# Side-chain replacements in a nanobody designed against a DUF3630 family protein

The target is a DUF3630 family protein from Stenotrophomonas.

Target sequence: MLPPRVREFIRKVVEKTDTGELTWSVAYENDVISTKTDEFELIVRYDYDITTGNASYLLFYRNSADPVEYRFFADHDAEHDCALLRQLFDTVQSCSAQFPF

Starting nanobody (VHH), numbered sequentially along the chain: QVQLQESGGGLVQPGGSLRLSCAASGFTPNIFLMYWVRQAPEKGLEWVSTIVLDNGDTYYKESVKGRFTVSRDNAKNTLYLQMNSLKPEDAAQYYCATKDIFYGLIKYEYRGQGTQVTVSS

Predicted complex (target, then binder):
Amino acid sequence: MLPPRVREFIRKVVEKTDTGELTWSVAYENDVISTKTDEFELIVRYDYDITTGNASYLLFYRNSADPVEYRFFADHDAEHDCALLRQLFDTVQSCSAQFPF
Amino acid sequence: QVQLQESGGGLVQPGGSLRLSCAASGFTPNIFLMYWVRQAPEKGLEWVSTIVLDNGDTYYKESVKGRFTVSRDNAKNTLYLQMNSLKPEDAAQYYCATKDIFYGLIKYEYRGQGTQVTVSS
Repeated sequence: MLPPRVREFIRKVVEKTDTGELTWSVAYENDVISTKTDEFELIVRYDYDITTGNASYLLFYRNSADPVEYRFFADHDAEHDCALLRQLFDTVQSCSAQFPF
Repeated sequence: QVQLQESGGGLVQPGGSLRLSCAASGFTPNIFLMYWVRQAPEKGLEWVSTIVLDNGDTYYKESVKGRFTVSRDNAKNTLYLQMNSLKPEDAAQYYCATKDIFYGLIKYEYRGQGTQVTVSS
């Protein structure tokens, strides 16, 4: 389960992605998304277990002022965290779609 | 170089217990998860349990919750799987495993040689 401060940060990341303030790179057929600004880098990996049908998420955070990489894990049992991270992935994909209106 | 070696398997009756060990060495800073997987005859690999090395959080497959416990001895760099109330469906070759993940990318996957757990009445 994500720490509360991390969960709140991700909510803000979703909002900033939806408004276009954050832009994302997508790799490995949508399993990894990353964003980098002058202030921070965030990498999120979706990890799907085909045997169980369960999804989990890995988060890698680095503030530009700090060489330390912080790592967080949201297991499939953390339903609220997984829903939030799925929303992030969906938002990133929707921003990449070129809707005509 | 990452090396993983499992031990502690054996023959046990239904309802019995076993404790598996995984001796680990050569970890890089990019390794922060360890997990147990198992493979029964004529089946694919099945995830059993995960431990997050950074904070000690543990996760279990639903069918083993309350019966299996994963733990780590940081001083010995050894991962354990305590298996209680064993059932015939738990019989399998058990492997400990990990991944080296850099910038969200899996660079390497590691798995030991495994240890056999047999459950028979």

None of these binders has been made or assayed, and all structures and binding effects are predictions.

## Trial 1: F32I and G104A

Introduced into the starting design, F32I and G104A produce a large predicted loss in binding. In the starting binder, Phe32 of CDR1 rests against target Leu58, Phe60 and Arg71, while the backbone of Gly104 in CDR3 hydrogen-bonds to target Arg45. The variant cannot be placed reliably on the target. Removing the aromatic ring or crowding the backbone contact with a methyl group could each be responsible.

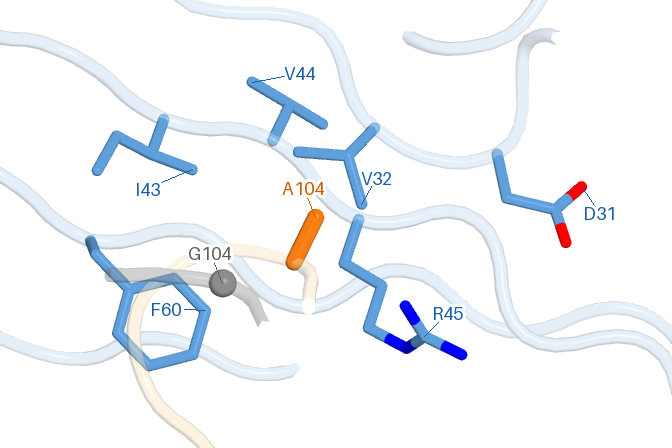
G104A is overlaid on the earlier pose, with the old residue in gray, the new one in orange and target residues, including Val32, Ile43 and Arg45, in blue. Only one of the repeated predictions is pictured each time, with dashes for its possible hydrogen bonds; the discussion ignores those that don't recur across predictions.

## Trial 2: F32L

Carrying F32L, the modelled complex appears far less stable than the running best, which is still the starting design. With no dependable pose for the variant, the explanation rests on the original contacts of binder Phe32. Leucine is hydrophobic too, but probably lacks the reach and flat face needed to span target Leu58, Phe60 and Arg71.

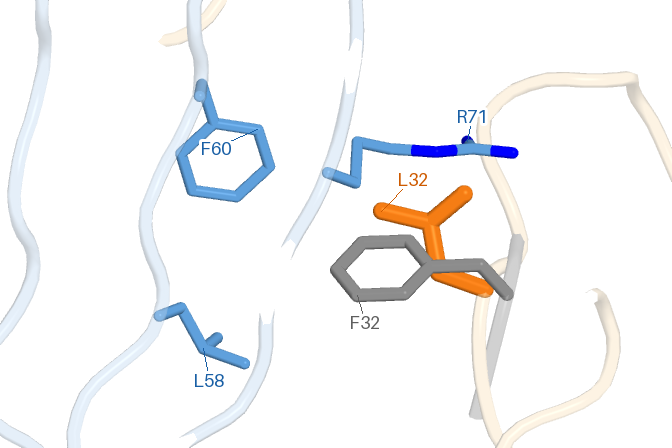
F32L is overlaid on the earlier pose beside target Leu58, Phe60 and Arg71.

## Trial 3: Y103F

With Y103F, affinity for the target is expected to decrease. Binder Tyr103 in CDR3 lies against target Ile43 and Arg62 and hydrogen-bonds to the latter. Phenylalanine keeps the ring and removes only the hydroxyl. Although its placement is uncertain, the decline suggests that this site rewards a polar group in addition to packing.

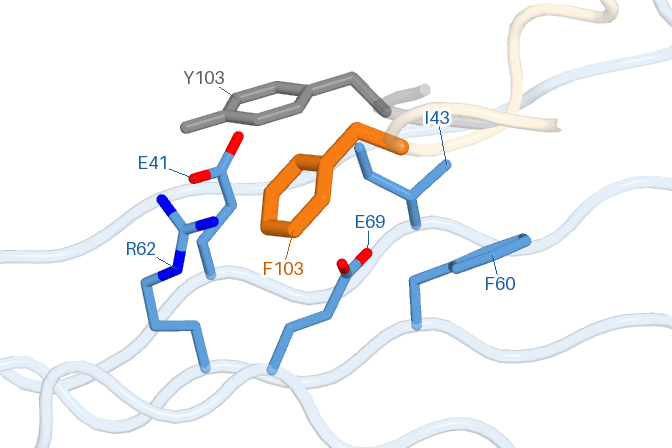
Y103F is shown with target Glu41, Ile43, Phe60, Arg62 and Glu69.

## Trial 4: Y103F and I106R

Together, Y103F and I106R are predicted to disfavor complex formation strongly. Besides removing the Tyr103 hydroxyl, this variant alters binder Ile106, which leans on target Arg45, and no reliable binding mode emerges. The loss is larger than with Y103F alone, plausibly because Arg106 brings a positive charge to a spot already beside one.

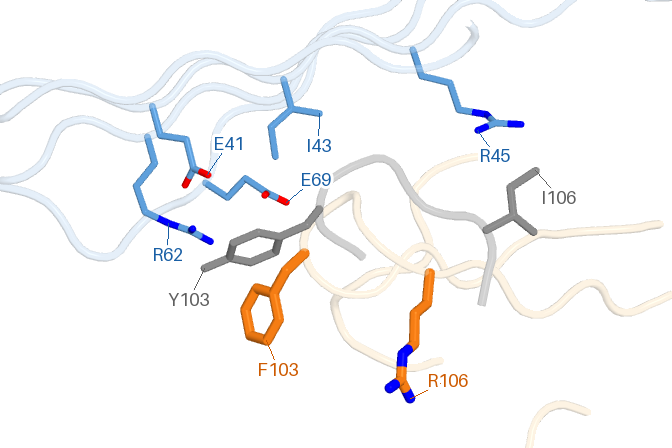
I106R and Y103F are superimposed on the earlier pose near target Ile43, Arg45 and Arg62.

## Trial 5: V52K and Y59W

Introducing V52K and Y59W gives a steep decline in computed binding. Both original CDR2 residues contact target Phe73, and binder Tyr59 also meets target Asp75 and hydrogen-bonds to the backbone of target Met1. The new contacts are unresolved. Lysine may bury a charge against the target's ring, and tryptophan may fit poorly in place of tyrosine, but the two effects cannot be separated.

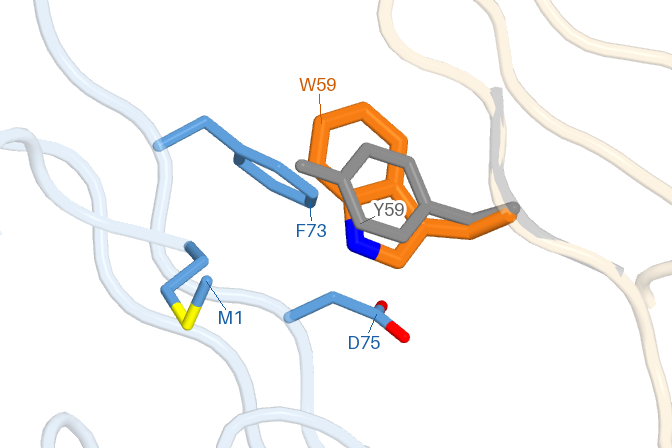
Y59W is overlaid on the earlier pose with target Met1, Phe73 and Asp75.

## Trial 6: L33V and G104W

L33V and G104W are predicted to make the nanobody bind the target worse. Binder Leu33 in CDR1 sits against target Phe73, and Gly104 supplies the backbone hydrogen bond to target Arg45. The variant's position on the target is uncertain. The shorter valine may fall short of its partner, or the bulky indole may displace the CDR3 backbone.

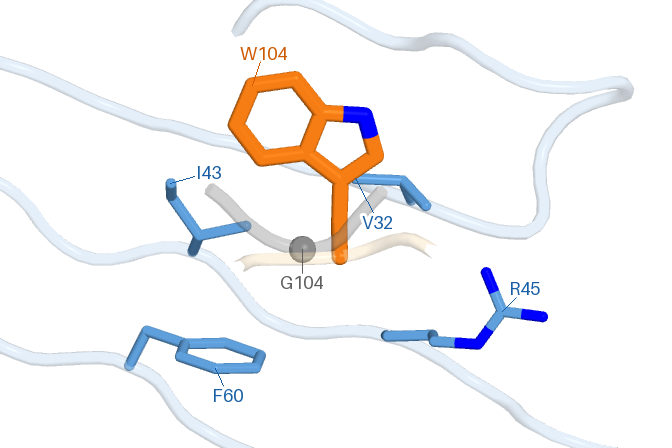
G104W is shown among target Val32, Ile43, Arg45 and Phe60.

## Trial 7: Y103H

Introduced into the running best, Y103H produces a predicted gain in binding. Binder His103 keeps the packing against target Ile43, gives up the contacts with Arg62 and hydrogen-bonds to target Glu69 instead. A compact ring able to donate a hydrogen bond seems to suit this partly acidic site, consistent with the poorer result for phenylalanine. The gain comes even though binder Glu109 now approaches the similarly charged target Asp49. Y103H is carried forward.

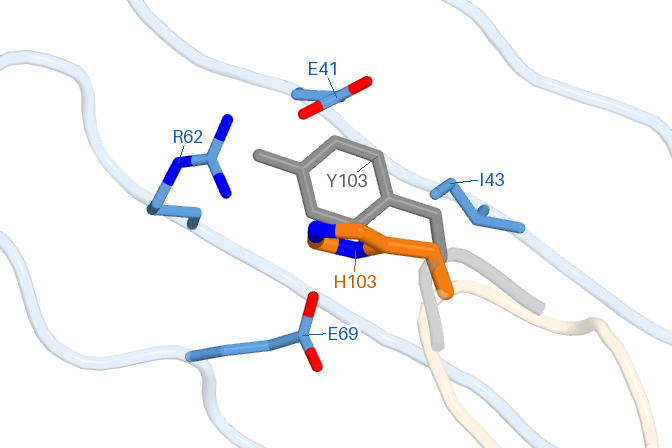
Y103H is shown with target Glu41, Ile43, Arg62 and Glu69.

## Trial 8: F32L

Carrying F32L on the His103 background, the modelled complex appears much less stable than the running best. Binder Phe32 here contacts target Phe60 and Arg71, and the leucine variant again yields no trustworthy pose. The improvement in CDR3 apparently does not relieve the need for this CDR1 ring.

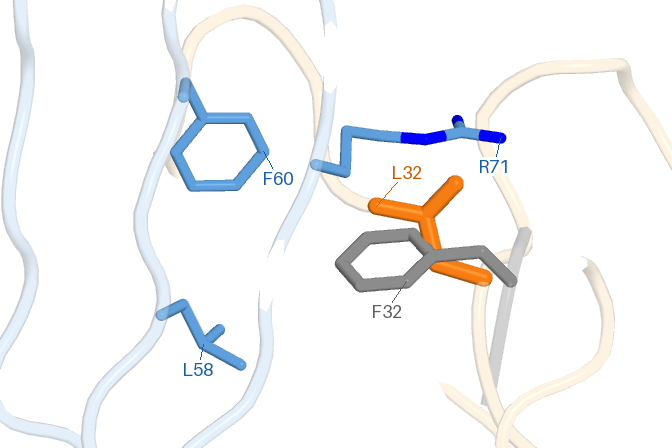
F32L is superimposed on the earlier pose near target Leu58, Phe60 and Arg71.

## Trial 9: P29A

With P29A, affinity for the target is expected to stay about the same. Binder Pro29 in CDR1 hydrogen-bonds to target Arg71 through its backbone, and Ala29 does likewise. A main-chain contact can survive a change of side chain, which probably explains the tolerance. The running best keeps proline.

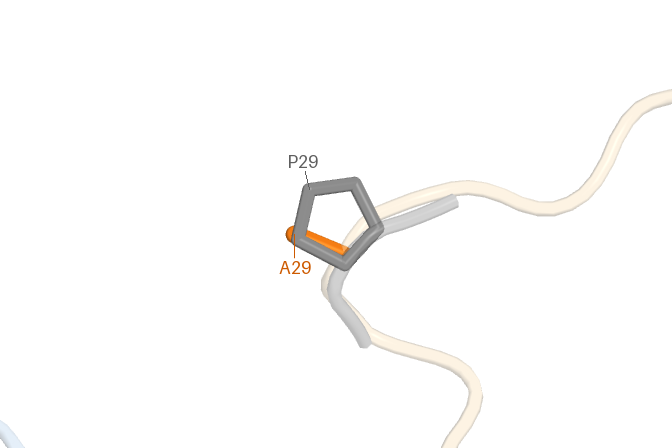
P29A is shown with no target residue near enough to draw.

## Trial 10: F32Q

F32Q is predicted to disfavor complex formation strongly. It exchanges the binder ring that lies against target Phe60 and Arg71 for a flexible, polar amide, and the resulting complex is poorly defined. Since neither glutamine nor leucine can stand in, the site probably depends on a broad aromatic surface, which pairs well with both phenyl and guanidinium groups.

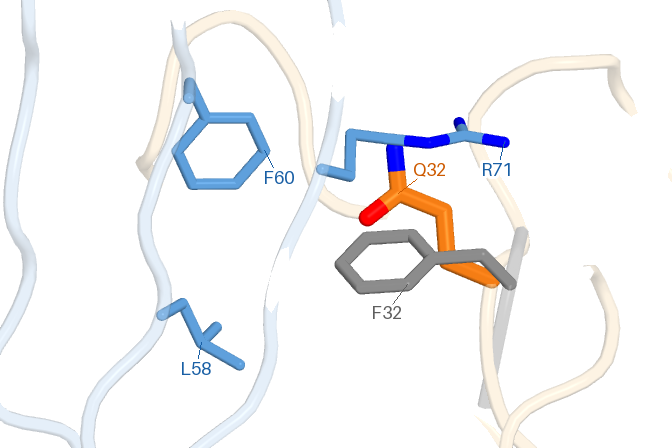
F32Q is overlaid on the earlier pose beside target Leu58, Phe60 and Arg71.

## Trial 11: Y59D

Introducing Y59D gives a large decline in predicted binding. Binder Tyr59 bridges target Phe73, Asp75 and the Met1 backbone, whereas the aspartate variant has no credible placement. Aspartate is probably too short to reproduce these contacts, and its charge may be repelled by target Asp75.

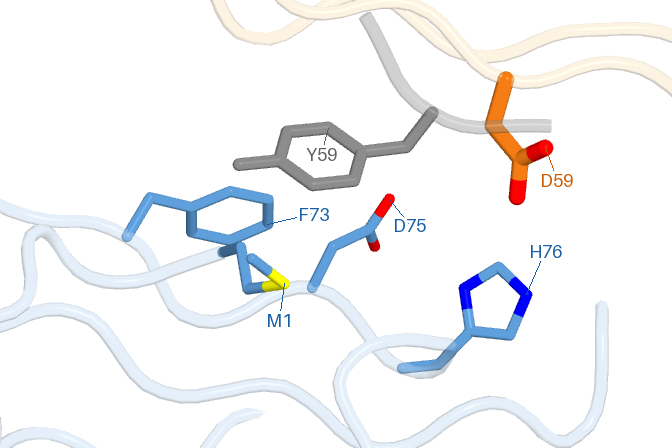
Y59D is shown with target Met1, Phe73, Asp75 and His76.

## Trial 12: Y108K

Y108K is predicted to make the nanobody bind the target better. Neither tyrosine nor lysine at this CDR3 position makes a persistent target contact, so direct interactions do not explain the gain. Binder Glu109 no longer sits close to target Asp49, which may reflect an indirect effect on loop shape or local charge. Y108K joins Y103H in the running best.

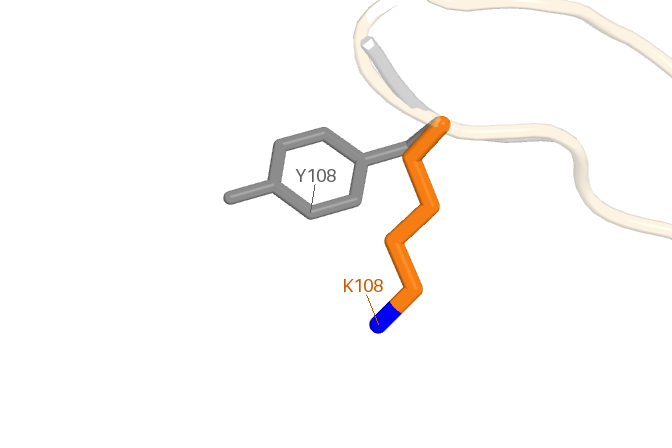
Y108K is shown with no target residue within drawing range.

## Trial 13: P29D and F102R

Introduced into the running best, P29D and F102R produce a gain in computed binding. Binder Asp29 retains the backbone hydrogen bond to target Arg71, and position 102 in CDR3 has no lasting target contact before or after. Binder Glu109 also returns to the vicinity of target Asp49. These contacts do not account for the improvement, and neither replacement can be credited alone. Both are carried forward.

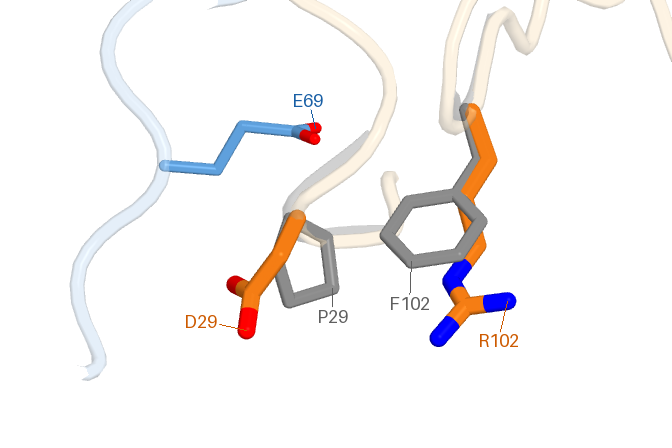
P29D and F102R are shown with target Glu69.

## Trial 14: I31S and F32Y

Carrying I31S and F32Y, the modelled complex appears far less stable than the running best. Binder Ile31 only grazes target Arg71, whereas Phe32 is seated against both Phe60 and Arg71. The variant has no well-defined pose. An added hydroxyl may be hard to accommodate at the sensitive position 32, although a contribution from Ser31 cannot be excluded.

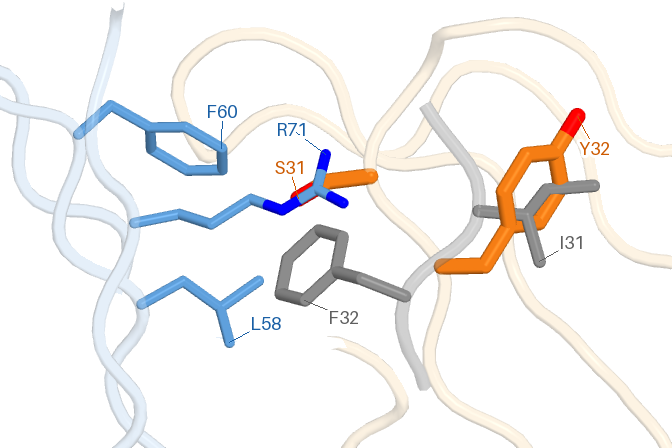
F32Y and I31S are overlaid on the earlier pose near target Leu58, Phe60 and Arg71.

## Trial 15: F32L and H103F

With F32L and H103F, affinity is expected to fall sharply. In the running best, binder His103 hydrogen-bonds to target Glu41 and Glu69 and rests on Ile43, while binder Phe32 meets target Phe60 and Arg71. The new geometry is uncertain, but a phenyl ring cannot form those hydrogen bonds. Because F32L alone causes large losses in earlier trials, the share due to H103F is unknown.

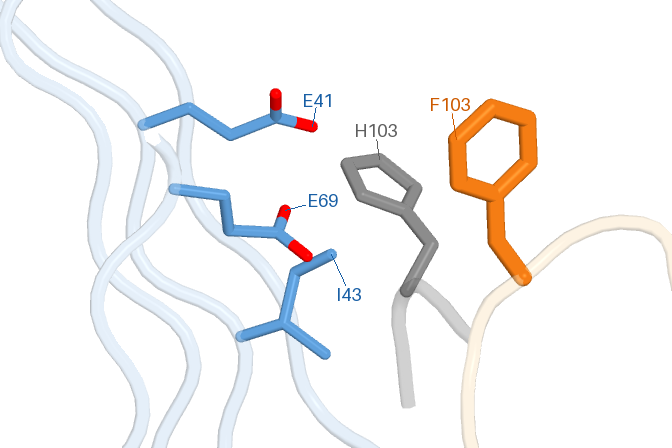
H103F is superimposed on the earlier pose with target Glu41, Ile43 and Glu69.

## Trial 16: D57W and K99N

Together, D57W and K99N are predicted to disfavor complex formation heavily. Binder Asp57 in CDR2 only brushes target Met1, while Lys99 in CDR3 forms a salt bridge with target Asp47. The variant cannot be positioned with confidence. Loss of the ion pair to a short, neutral asparagine is a plausible cause, though the bulk of Trp57 may also matter.

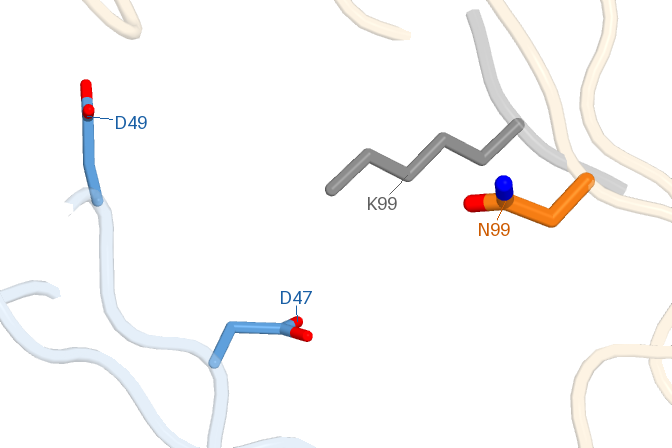
K99N is shown with target Asp47 and Asp49.

## Trial 17: Y59I

Introducing Y59I gives a large decline in predicted binding. Binder Ile59 still contacts target Phe73 and Asp75, but the hydrogen bond to the Met1 backbone is gone. Binder Glu62 and Glu109 no longer lie near target Asp77 and Asp49, respectively, yet this relief of like charges does not compensate. Packing alone therefore seems insufficient, and tyrosine's hydroxyl, its ring or both probably matter.

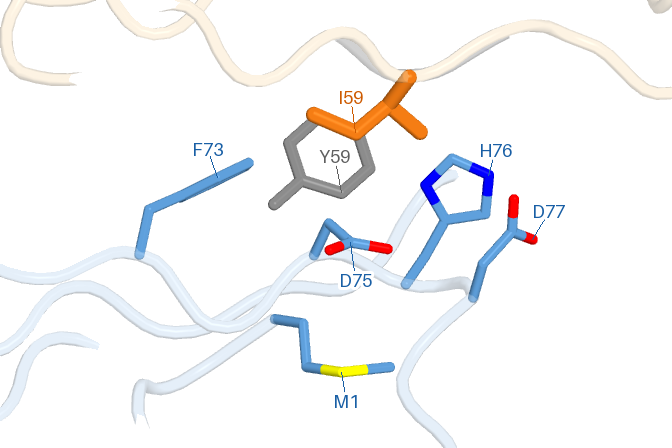
Y59I is shown with target Met1, Phe73, Asp75, His76 and Asp77.

## The resulting design and the target's preferences

The best design overall is that of trial 13, which carries P29D, F102R, Y103H and Y108K. It is predicted to bind far better than the starting design, and its interface is modelled with moderate confidence.

Final sequence: QVQLQESGGGLVQPGGSLRLSCAASGFTDNIFLMYWVRQAPEKGLEWVSTIVLDNGDTYYKESVKGRFTVSRDNAKNTLYLQMNSLKPEDAAQYYCATKDIRHGLIKKEYRGQGTQVTVSS

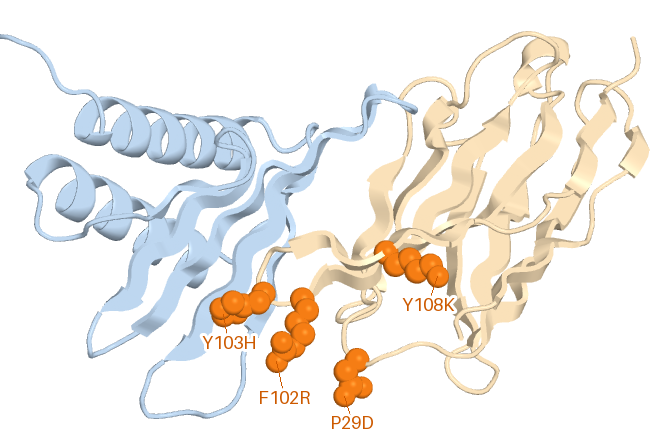
The final complex is shown with the target in pale blue, the binder in pale orange and the side chains that differ from the start as orange spheres.

The predictions favor a binder that lays specific rings across the target's strands. Position 32 prefers phenylalanine against target Phe60 and Arg71. Position 59 prefers tyrosine, which combines packing on target Phe73 and Asp75 with a hydrogen bond to the Met1 backbone. Position 103 prefers a polar ring beside target Glu41, Ile43 and Glu69, with histidine ranking above tyrosine and tyrosine above phenylalanine.

Paired replacements give less direct support for keeping binder Lys99 opposite target Asp47, hydrophobic Leu33 and Val52 on target Phe73, and Gly104 and Ile106 beside target Arg45. There is more freedom at binder position 29, which interacts through its backbone, and at positions 102 and 108, which lack persistent contacts. All three hold charged residues in the best design.

The predictions argue against aliphatic or amide side chains at position 32 and against giving up the hydrogen-bonding rings at 59 and 103. More tentatively, they disfavor added bulk at 104, a charge at 52, a neutral residue at 99 and a positive charge at 106, next to target Arg45.